# An antibody Fv against a Lysinibacillus LytTR-type protein

The target was an HTH LytTR-type domain-containing protein from an unclassified Lysinibacillus, and the sequence used may be just one domain of it.

Target sequence: MQVARMELGKVVVYMVDGDWFEIKETLQELENLLGEQFVRISKSAIVNIDSIKTVKASFNGTMELYLENGYEEVISRTYRKQFKERLGVK

The site included helical residues (Ile49, Asp50, Lys81, Glu85 to Leu87), a strand (Lys53 to Val55) and loop residues (Glu36, Gln37, Ile52, Glu68, Gly88 to Lys90). The binder was an antibody Fv.

Starting design: VH: QVQLVQSGSEVKKPGASVKVSCKASGYTFKVYGISWVRQAPGQGLEWMGWIHPIIEDPKYGNNLQGRVTVTTDTSTATAYMEVRSLTSDDTAVYYCARYVYQQGNYSLDVWGQGTLVTVSS VL: DVVMTQSPLSLPVTLGQPASISCRSSQSLVDDDGNTQLNWFQQRPGQSPRRLIYKVSNRASGVPDRFSGSGSGTTFTLKISRVEAEDVGIYYCMQSLEDAFTFGQGTKVEIK

The predicted pose of the binder on its target:
């Protein structure tokens, strides 16, 4: 699993090979089942830390994820502290 | 099981550089940082710096700024530490350790076996 | 620039007797969330350091319960209730409050 997102009221899991499928679990249930390799970044997304290339704070104080596949994600305000703590950032 | 395995001992002349490797296994490398700590013969522990594999903003101890560079290679799950412009005062065992956050506390939970670097003329 | 000061620096003990090691910081180790950033490590002769205690009093996995940590603010104590032969080595406290961690000087525990 690379990313799980809430889409149109369903949780969709995206795999490294480009396949995807819907699951019955909520993101909260999925977060509770997943190990330390996964982190919730917003109300609507969980990311595999191993899929992250780098993380940067911008000049305006936002926090952005740059994924290995070239896509970018933004960590929502509610989840920034949890994400920083997962990585040991003070 | 979590393990950090370091490169072998080195003998260097003053003015040279040394680069020590630290290969991680048994955990997801991108989740945790790596710190470097050294110990001169018969002396205590000195924290040198740390890096997180996906943050790219390393931090260094105050006495070592300018001579020490820490890096990672996520494709090989390996951390590196380089000391430039070596003097005899840099003779020490160099350790890598996994940098963790646990119950609101920052710590070093798993240590490598150490790498002896001897600087002599 | 947090300075960590240990006492004693050398601690000869008799097997089966208690041992107590003190660590003092130059400033409070309590962070903005109320967590105290104090750790203890053991280094047996010829070995790498090993973590004993994190966050003042939490034993690391596999650490025997004869080891205990206590303290608050700037003053901390590591106790060994009954010293065993395998407890010989050097013990370090470490602050993890600042970006740059600092260690105490170490306390060498020896059997008399």
């Amino acid at each position: 699993m690379q990313v799980a997102r809430m889409e149109l009221g369903k949780v969709v899991v995206y795999m490294v090979d480009g396949d995807w499928f819907e699951i019955k679990e909520t993101l909260q249930e999925l977060e509770n089942l997943l190990g330390e390799q996964f982190v919730r970044i917003s109300k609507s997304a969980i990311v595999n830390i191993d899929s992250i290339k780098t993380v940067k704070a911008s000049f305006n104080g936002t926090m952005e994820l740059y994924l290995e596949n070239g896509y970018e994600e933004v960590i929502s305000r509610t989840y920034r502290k949890q994400f920083k703590e997962r990585l040991g950032v003070k | 099981q979590v393990q950090l395995v370091q490169s072998g001992s080195e003998v260097k002349k003053p003015g040279a550089s040394v680069k020590v490797s630290c290969k991680a296994s048994g955990y997801t490398f991108k989740v945790y940082g790596i710190s470097w700590v050294r110990q001169a013969p018969g002396q205590g522990l000195e924290w040198m710096g740390w890096i997180h594999p996906i943050i790219e903003d390393p931090k260094y101890g105050n006495n070592l700024q300018g001579r020490v560079t820490v890096t990672t290679d996520t494709s090989t799950a390996t951390a590196y530490m380089e000391v430039r412009s070596l003097t005899s005062d840099d003779t020490a065992v160099y350790y890598c350790a996994r940098y963790v956050y646990q119950q609101g506390n920052y710590s070093l939970d798993v240590w490598g076996q150490g790498t002896l670097v001897t600087v002599s003329s | 620039d947090v300075v960590m000061t240990q006492s004693p620096l050398s601690l000869p003990v008799t097997l089966g007797q208690p041992a107590s090691i003190s660590c003092r910081s130059s400033q409070s180790l309590v962070d903005d969330d109320g967590n105290t950033q104090l750790n203890w490590f053991q280094q047996r002769p010829g070995q790498s350091p090993r973590r004993l205690i994190y966050k003042v009093s939490n034993r690391a996995s596999g650490v025997p319960d004869r080891f205990s940590g206590s303290g608050s603010g700037t003053t901390f104590t590591l106790k060994i209730s009954r010293v065993e032969a395998e407890d010989v080595g050097i013990y370090y406290c470490m602050q993890s409050l600042e970006d740059a961690f600092t260690f105490g000087q170490g306390t060498k525990v020896e059997i008399k």

Binder residues carry H: or L: for the heavy or light chain, numbered sequentially along each, while target residues have no prefix. Each mutant was made from, and compared with, the parent, meaning the best design so far. All structures and binding effects here are model predictions, and experiments might show otherwise.

## CDR-H2 and CDR-H1

With H:His52Val, in CDR-H2, the modelled interface deteriorated sharply. The histidine had packed against Leu87, whereas the valine mutant could not be placed reliably on the target. A short, branched side chain may have been a poor substitute for the flat, polar ring.

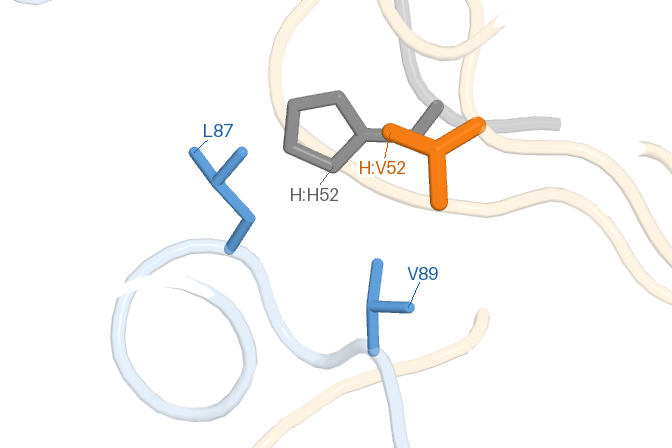
H:His52Val beside target Leu87 and Val89, with the old side chain gray, the new one orange and target residues blue. Only one of the repeated predictions is pictured each time, with dashes for its possible hydrogen bonds; a bond that most other predictions lack is treated as absent in the text.

H:Tyr27Lys, in CDR-H1, gave weaker predicted binding. Neither residue held a steady contact with the target, but H:Thr28 lost its packing on Gln37 and H:Tyr106 its packing on Gly88. The effect was probably indirect, as an aromatic ring here often supports the loop's shape.

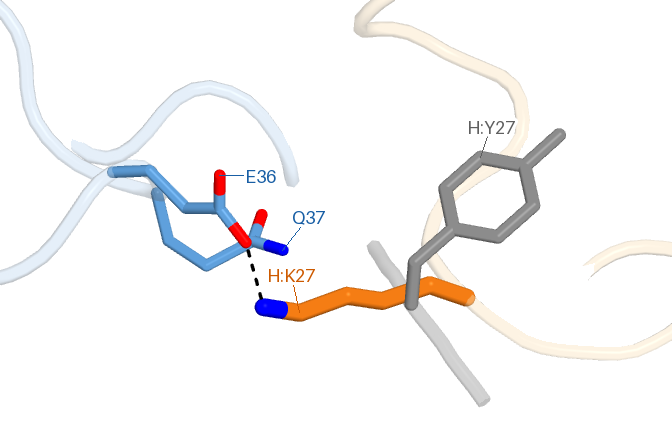
H:Tyr27Lys with target Glu36 and Gln37.

The CDR-H2 mutant H:Ile54Leu was inferior by the score. Isoleucine had packed against Ile52, Val55 and Leu87, while its backbone hydrogen-bonded to Thr54 and to the Val55 backbone. Leucine kept only the Ile52 packing and the Val55 bond. Elsewhere, H:Val31 reached Leu87, but H:Thr28 let go of Gln37 and Asp50. Since these side chains are isomers, shape seemed to matter beyond hydrophobicity.

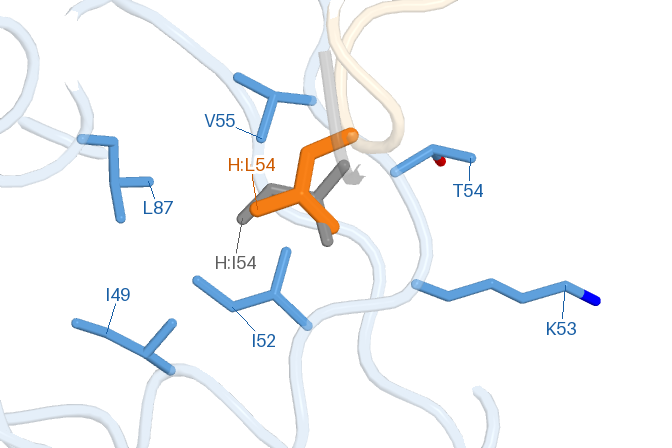
H:Ile54Leu with target Ile49, Ile52 to Val55 and Leu87.

Predicted binding was much weaker for H:His52Met. The histidine's packing on Leu87 again gave way to an uncertain binding arrangement. Neither a short nor a long nonpolar replacement had served, suggesting a need for the ring's shape or its hydrogen-bonding ability.

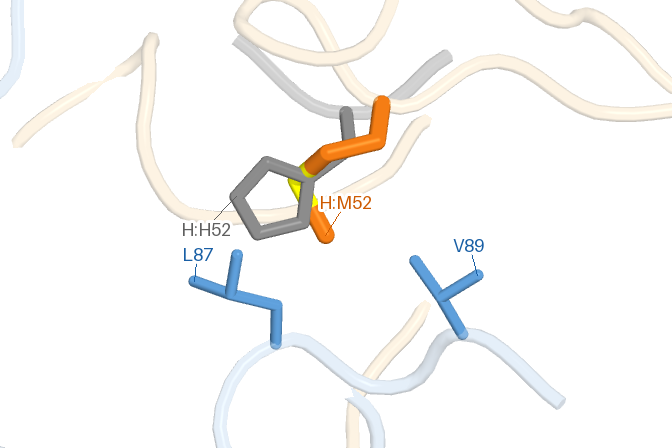
H:His52Met with target Leu87 and Val89.

## CDR-L3 at Lys90

L:Ser96Met left the modelled interface about level, and was not kept. Both residues hydrogen-bonded to Lys90 through the backbone, which may explain the tolerance. Elsewhere, L:Glu98 lost its bond to Lys90, H:Val31 moved from Ile49 to Gln37, and H:Trp50 gained packing on Gly88.

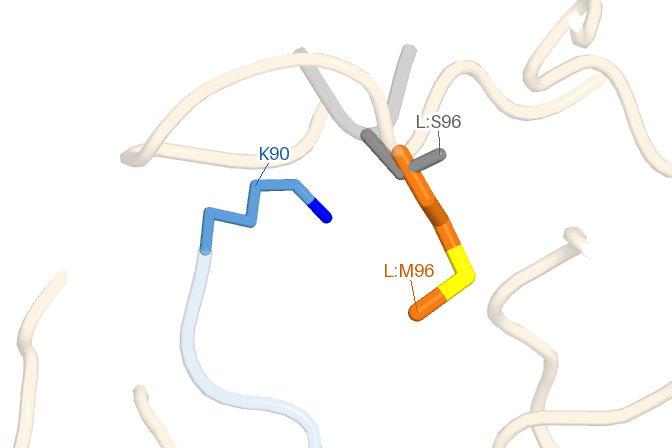
L:Ser96Met with target Lys90.

## The heavy-chain loops around Ile49, Val55 and Gly88

With H:Val31Met, in CDR-H1, the modelled interface improved, and this mutant became the parent. Valine had packed on Ile49 alone; methionine kept that contact and also reached Glu36. Its longer, flexible side chain plausibly covered more surface, outweighing the loss of H:Thr28's contacts with Gln37 and Asp50.

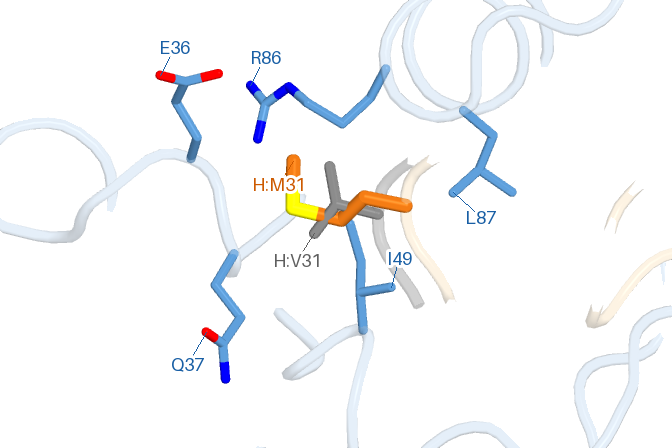
H:Val31Met with target Glu36, Gln37, Ile49, Arg86 and Leu87.

H:Ile54Thr weakened predicted binding. In the new parent, isoleucine also packed on Lys53. Threonine retained only the packing on Ile52 and Leu87, and the backbone bonds to Thr54 and Val55 disappeared. It branches like isoleucine but is smaller and polar, so it probably filled this hydrophobic patch too poorly to hold the loop against the strand.

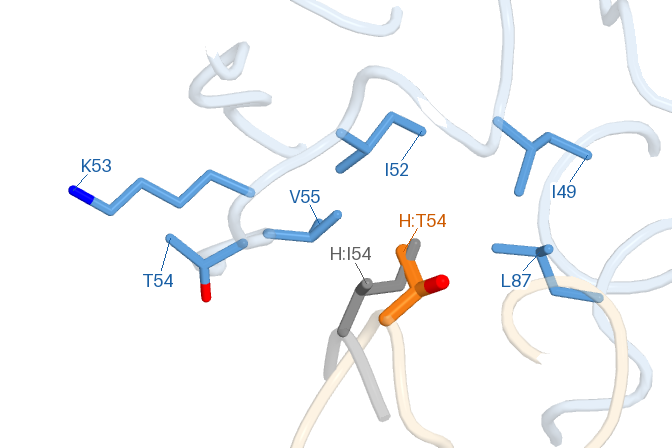
H:Ile54Thr with target Ile49, Ile52 to Val55 and Leu87.

For H:Ile54Tyr, the score was far inferior. In place of isoleucine's close packing and backbone bonds, the model found no dependable way to seat the antibody. The ring was probably too bulky for a spot that had already discriminated between isomers.

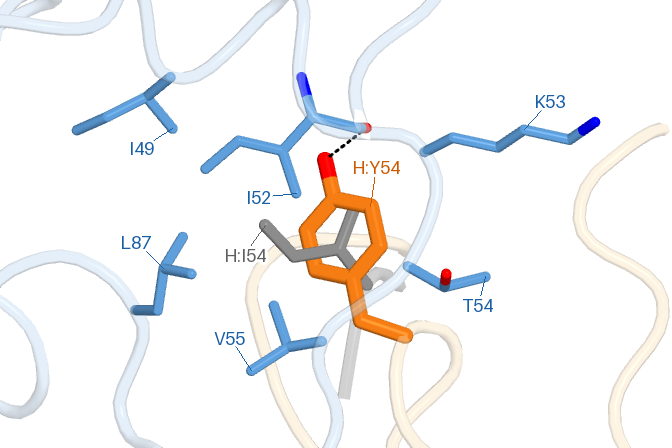
H:Ile54Tyr with target Ile49, Ile52 to Val55 and Leu87.

H:Tyr99Lys, in CDR-H3, strengthened predicted binding and was carried forward alongside H:Met31. Tyrosine had only grazed Gly88 and Lys90, and lysine merely brushed Gly88, so direct contacts did not explain the gain. H:Thr28 recovered its hydrogen bond to Gln37 and H:Met31 added packing there, while H:Tyr101 lost its packing on Gly88. A small shift of the whole antibody may have been responsible.

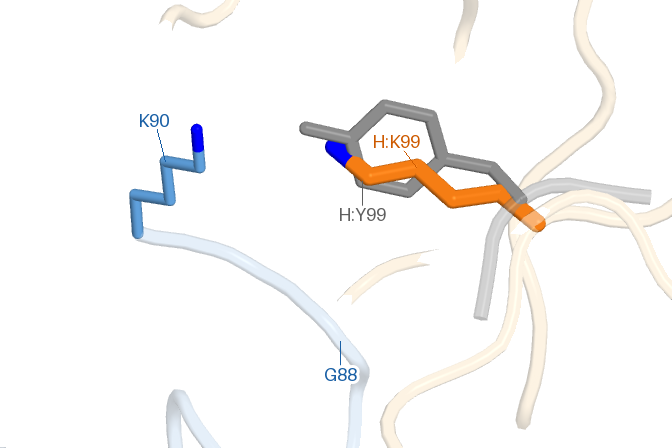
H:Tyr99Lys with target Gly88 and Lys90.

The modelled interface deteriorated greatly with H:Ile55Arg, in CDR-H2. Isoleucine had packed on Val55, but arginine only skimmed Val55 and Val89. Although H:Thr28 gained packing on Gln37, the backbone bonds from L:Ser96, L:Leu97 and L:Glu98 to Lys90 all vanished. A long, charged side chain on this nonpolar surface may have tilted the antibody enough to release CDR-L3.

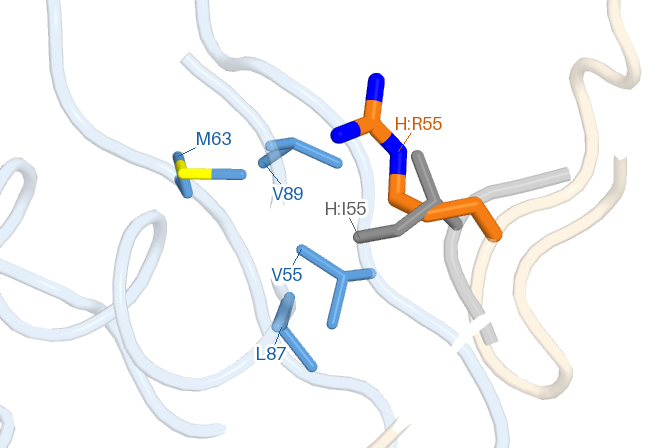
H:Ile55Arg with target Val55, Met63, Leu87 and Val89.

## CDR-L2 and CDR-H3

L:Asn58Ile, in CDR-L2, made no appreciable difference to the score, so the parent stayed. Neither the polar amide nor its hydrophobic replacement had a steady target contact, which fitted a position outside the interface.

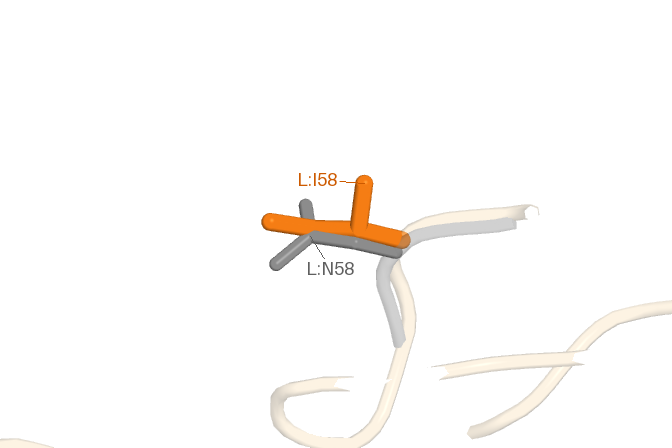
L:Asn58Ile, with no target residue close enough to draw.

Predicted binding became weaker with H:Tyr101Thr, in CDR-H3. The tyrosine ring had packed against Glu85, whereas threonine made only glancing contact with Glu85 and Gly88. It was probably too short. New packing of H:Ile55 on Leu87 and a hydrogen bond from H:Lys99 to the Gly88 backbone did not compensate.

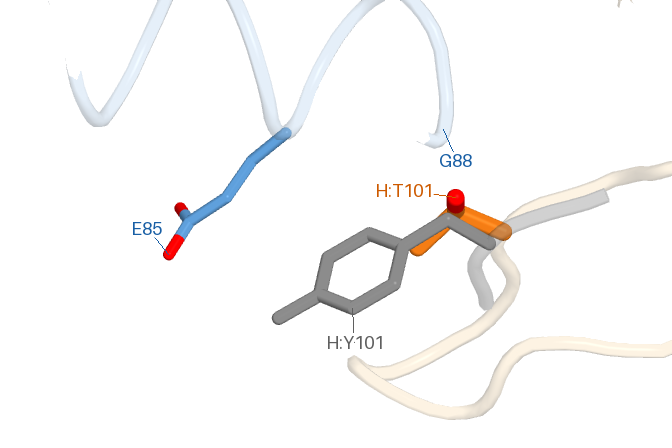
H:Tyr101Thr with target Glu85 and Gly88.

H:Gln103Asn, further along CDR-H3, left predicted binding essentially unchanged and was not adopted. The mutation shortened an amide side chain that had no lasting contact with the target before or after.

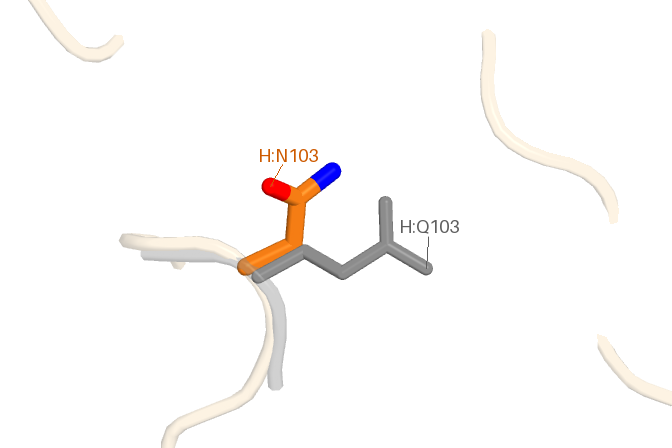
H:Gln103Asn, with no target residue within drawing range.

By the score, H:Tyr101His was comparable to the parent, which was retained. Histidine packed on Glu85 as tyrosine had, suggesting that a smaller ring sufficed and the tyrosine hydroxyl was dispensable.

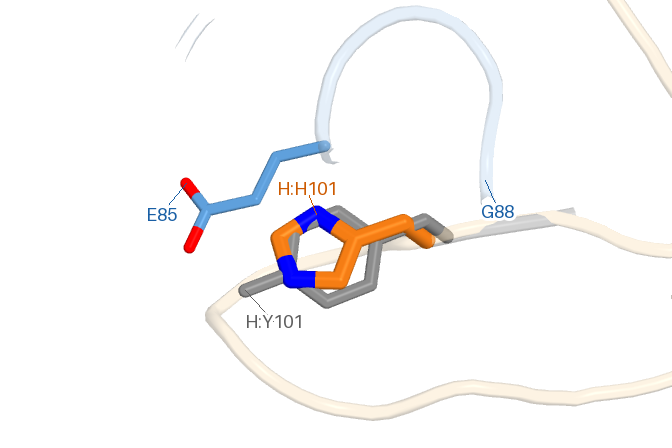
H:Tyr101His with target Glu85 and Gly88.

With H:Tyr101Leu the modelled interface also held steady, and tyrosine stayed. Leucine kept the Glu85 packing and added Gly88, while H:Trp50 lost contact with Val89. Taken together, these variants suggested that enough bulk to reach Glu85 mattered more than aromaticity.

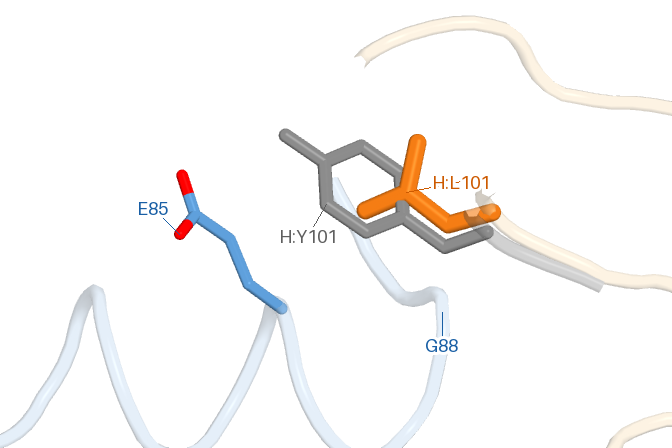
H:Tyr101Leu with target Glu85 and Gly88.

## The edges at Gln37 and Lys90

H:Thr28Gly, in CDR-H1, had little effect on predicted binding and was not kept. Threonine had hydrogen-bonded to Gln37, and glycine made no steady contact. That bond apparently contributed little, as is common where water can replace a polar partner.

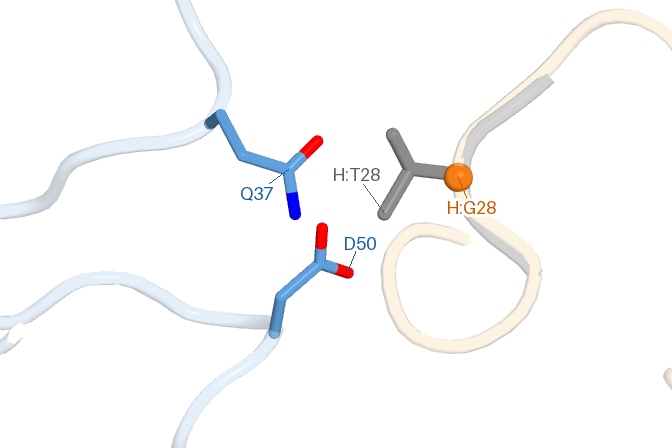
H:Thr28Gly with target Gln37 and Asp50.

The CDR-L3 mutant L:Glu98Asp scored much like the parent and did not replace it. Both residues bonded to Lys90 through the backbone, so shortening the acidic side chain presumably cost little.

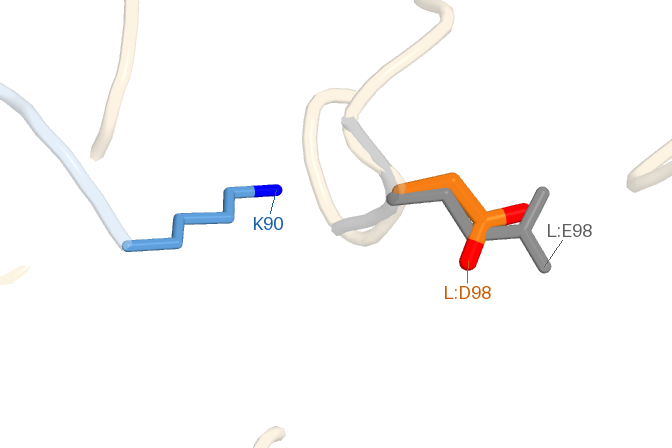
L:Glu98Asp with target Lys90.

## The complex as a whole

The best design carried H:Val31Met and H:Tyr99Lys. Its predicted binding was much stronger than that of the starting design, and its interface was modelled with moderate confidence.

Final design: VH: QVQLVQSGSEVKKPGASVKVSCKASGYTFKMYGISWVRQAPGQGLEWMGWIHPIIEDPKYGNNLQGRVTVTTDTSTATAYMEVRSLTSDDTAVYYCARKVYQQGNYSLDVWGQGTLVTVSS VL: DVVMTQSPLSLPVTLGQPASISCRSSQSLVDDDGNTQLNWFQQRPGQSPRRLIYKVSNRASGVPDRFSGSGSGTTFTLKISRVEAEDVGIYYCMQSLEDAFTFGQGTKVEIK

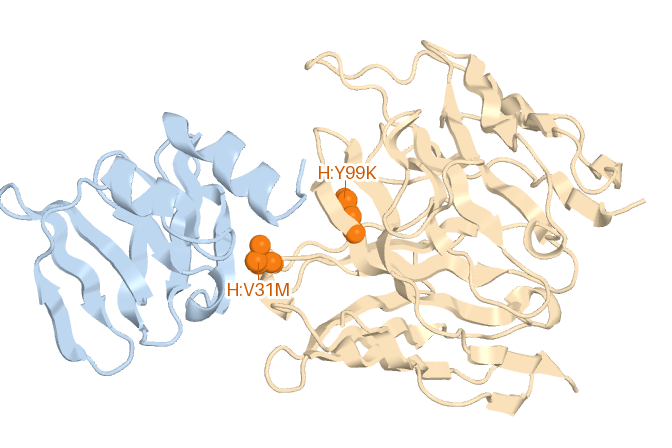
The whole final complex, with the target pale blue, the binder pale orange and the side chains that differ from the start as orange spheres.

## What this target wants from a binder

The predictions favored a closely fitted CDR-H2 over target Ile52, Val55, Leu87 and Val89. H:His52 packed on Leu87 and Val89 in the final model and hydrogen-bonded to the Leu87 backbone, a bond unavailable to the valine or methionine side chain. H:54 preferred isoleucine, with its backbone paired to the target strand, and H:55 preferred nonpolar isoleucine to arginine.

Around this core, the models favored a long, flexible methionine at H:31 across Glu36, Gln37 and Ile49, and lysine over tyrosine at H:99, for unclear reasons. H:101 needed enough bulk to pack on Glu85, which tyrosine, histidine and leucine all supplied. CDR-L3 held Lys90 through its backbone and tolerated the side-chain changes tried, as did H:28, H:103 and L:58. The salt bridges from H:Lys30 to Glu68 and from L:Asp33 to Lys81 persisted but were never tested.

The changes the predictions disfavored were swapping H:His52 for an aliphatic residue, altering the size or branching of H:Ile54, putting arginine at H:55, shortening H:101 to threonine, and replacing H:Tyr27 with lysine, even though that tyrosine had no steady contact with the target.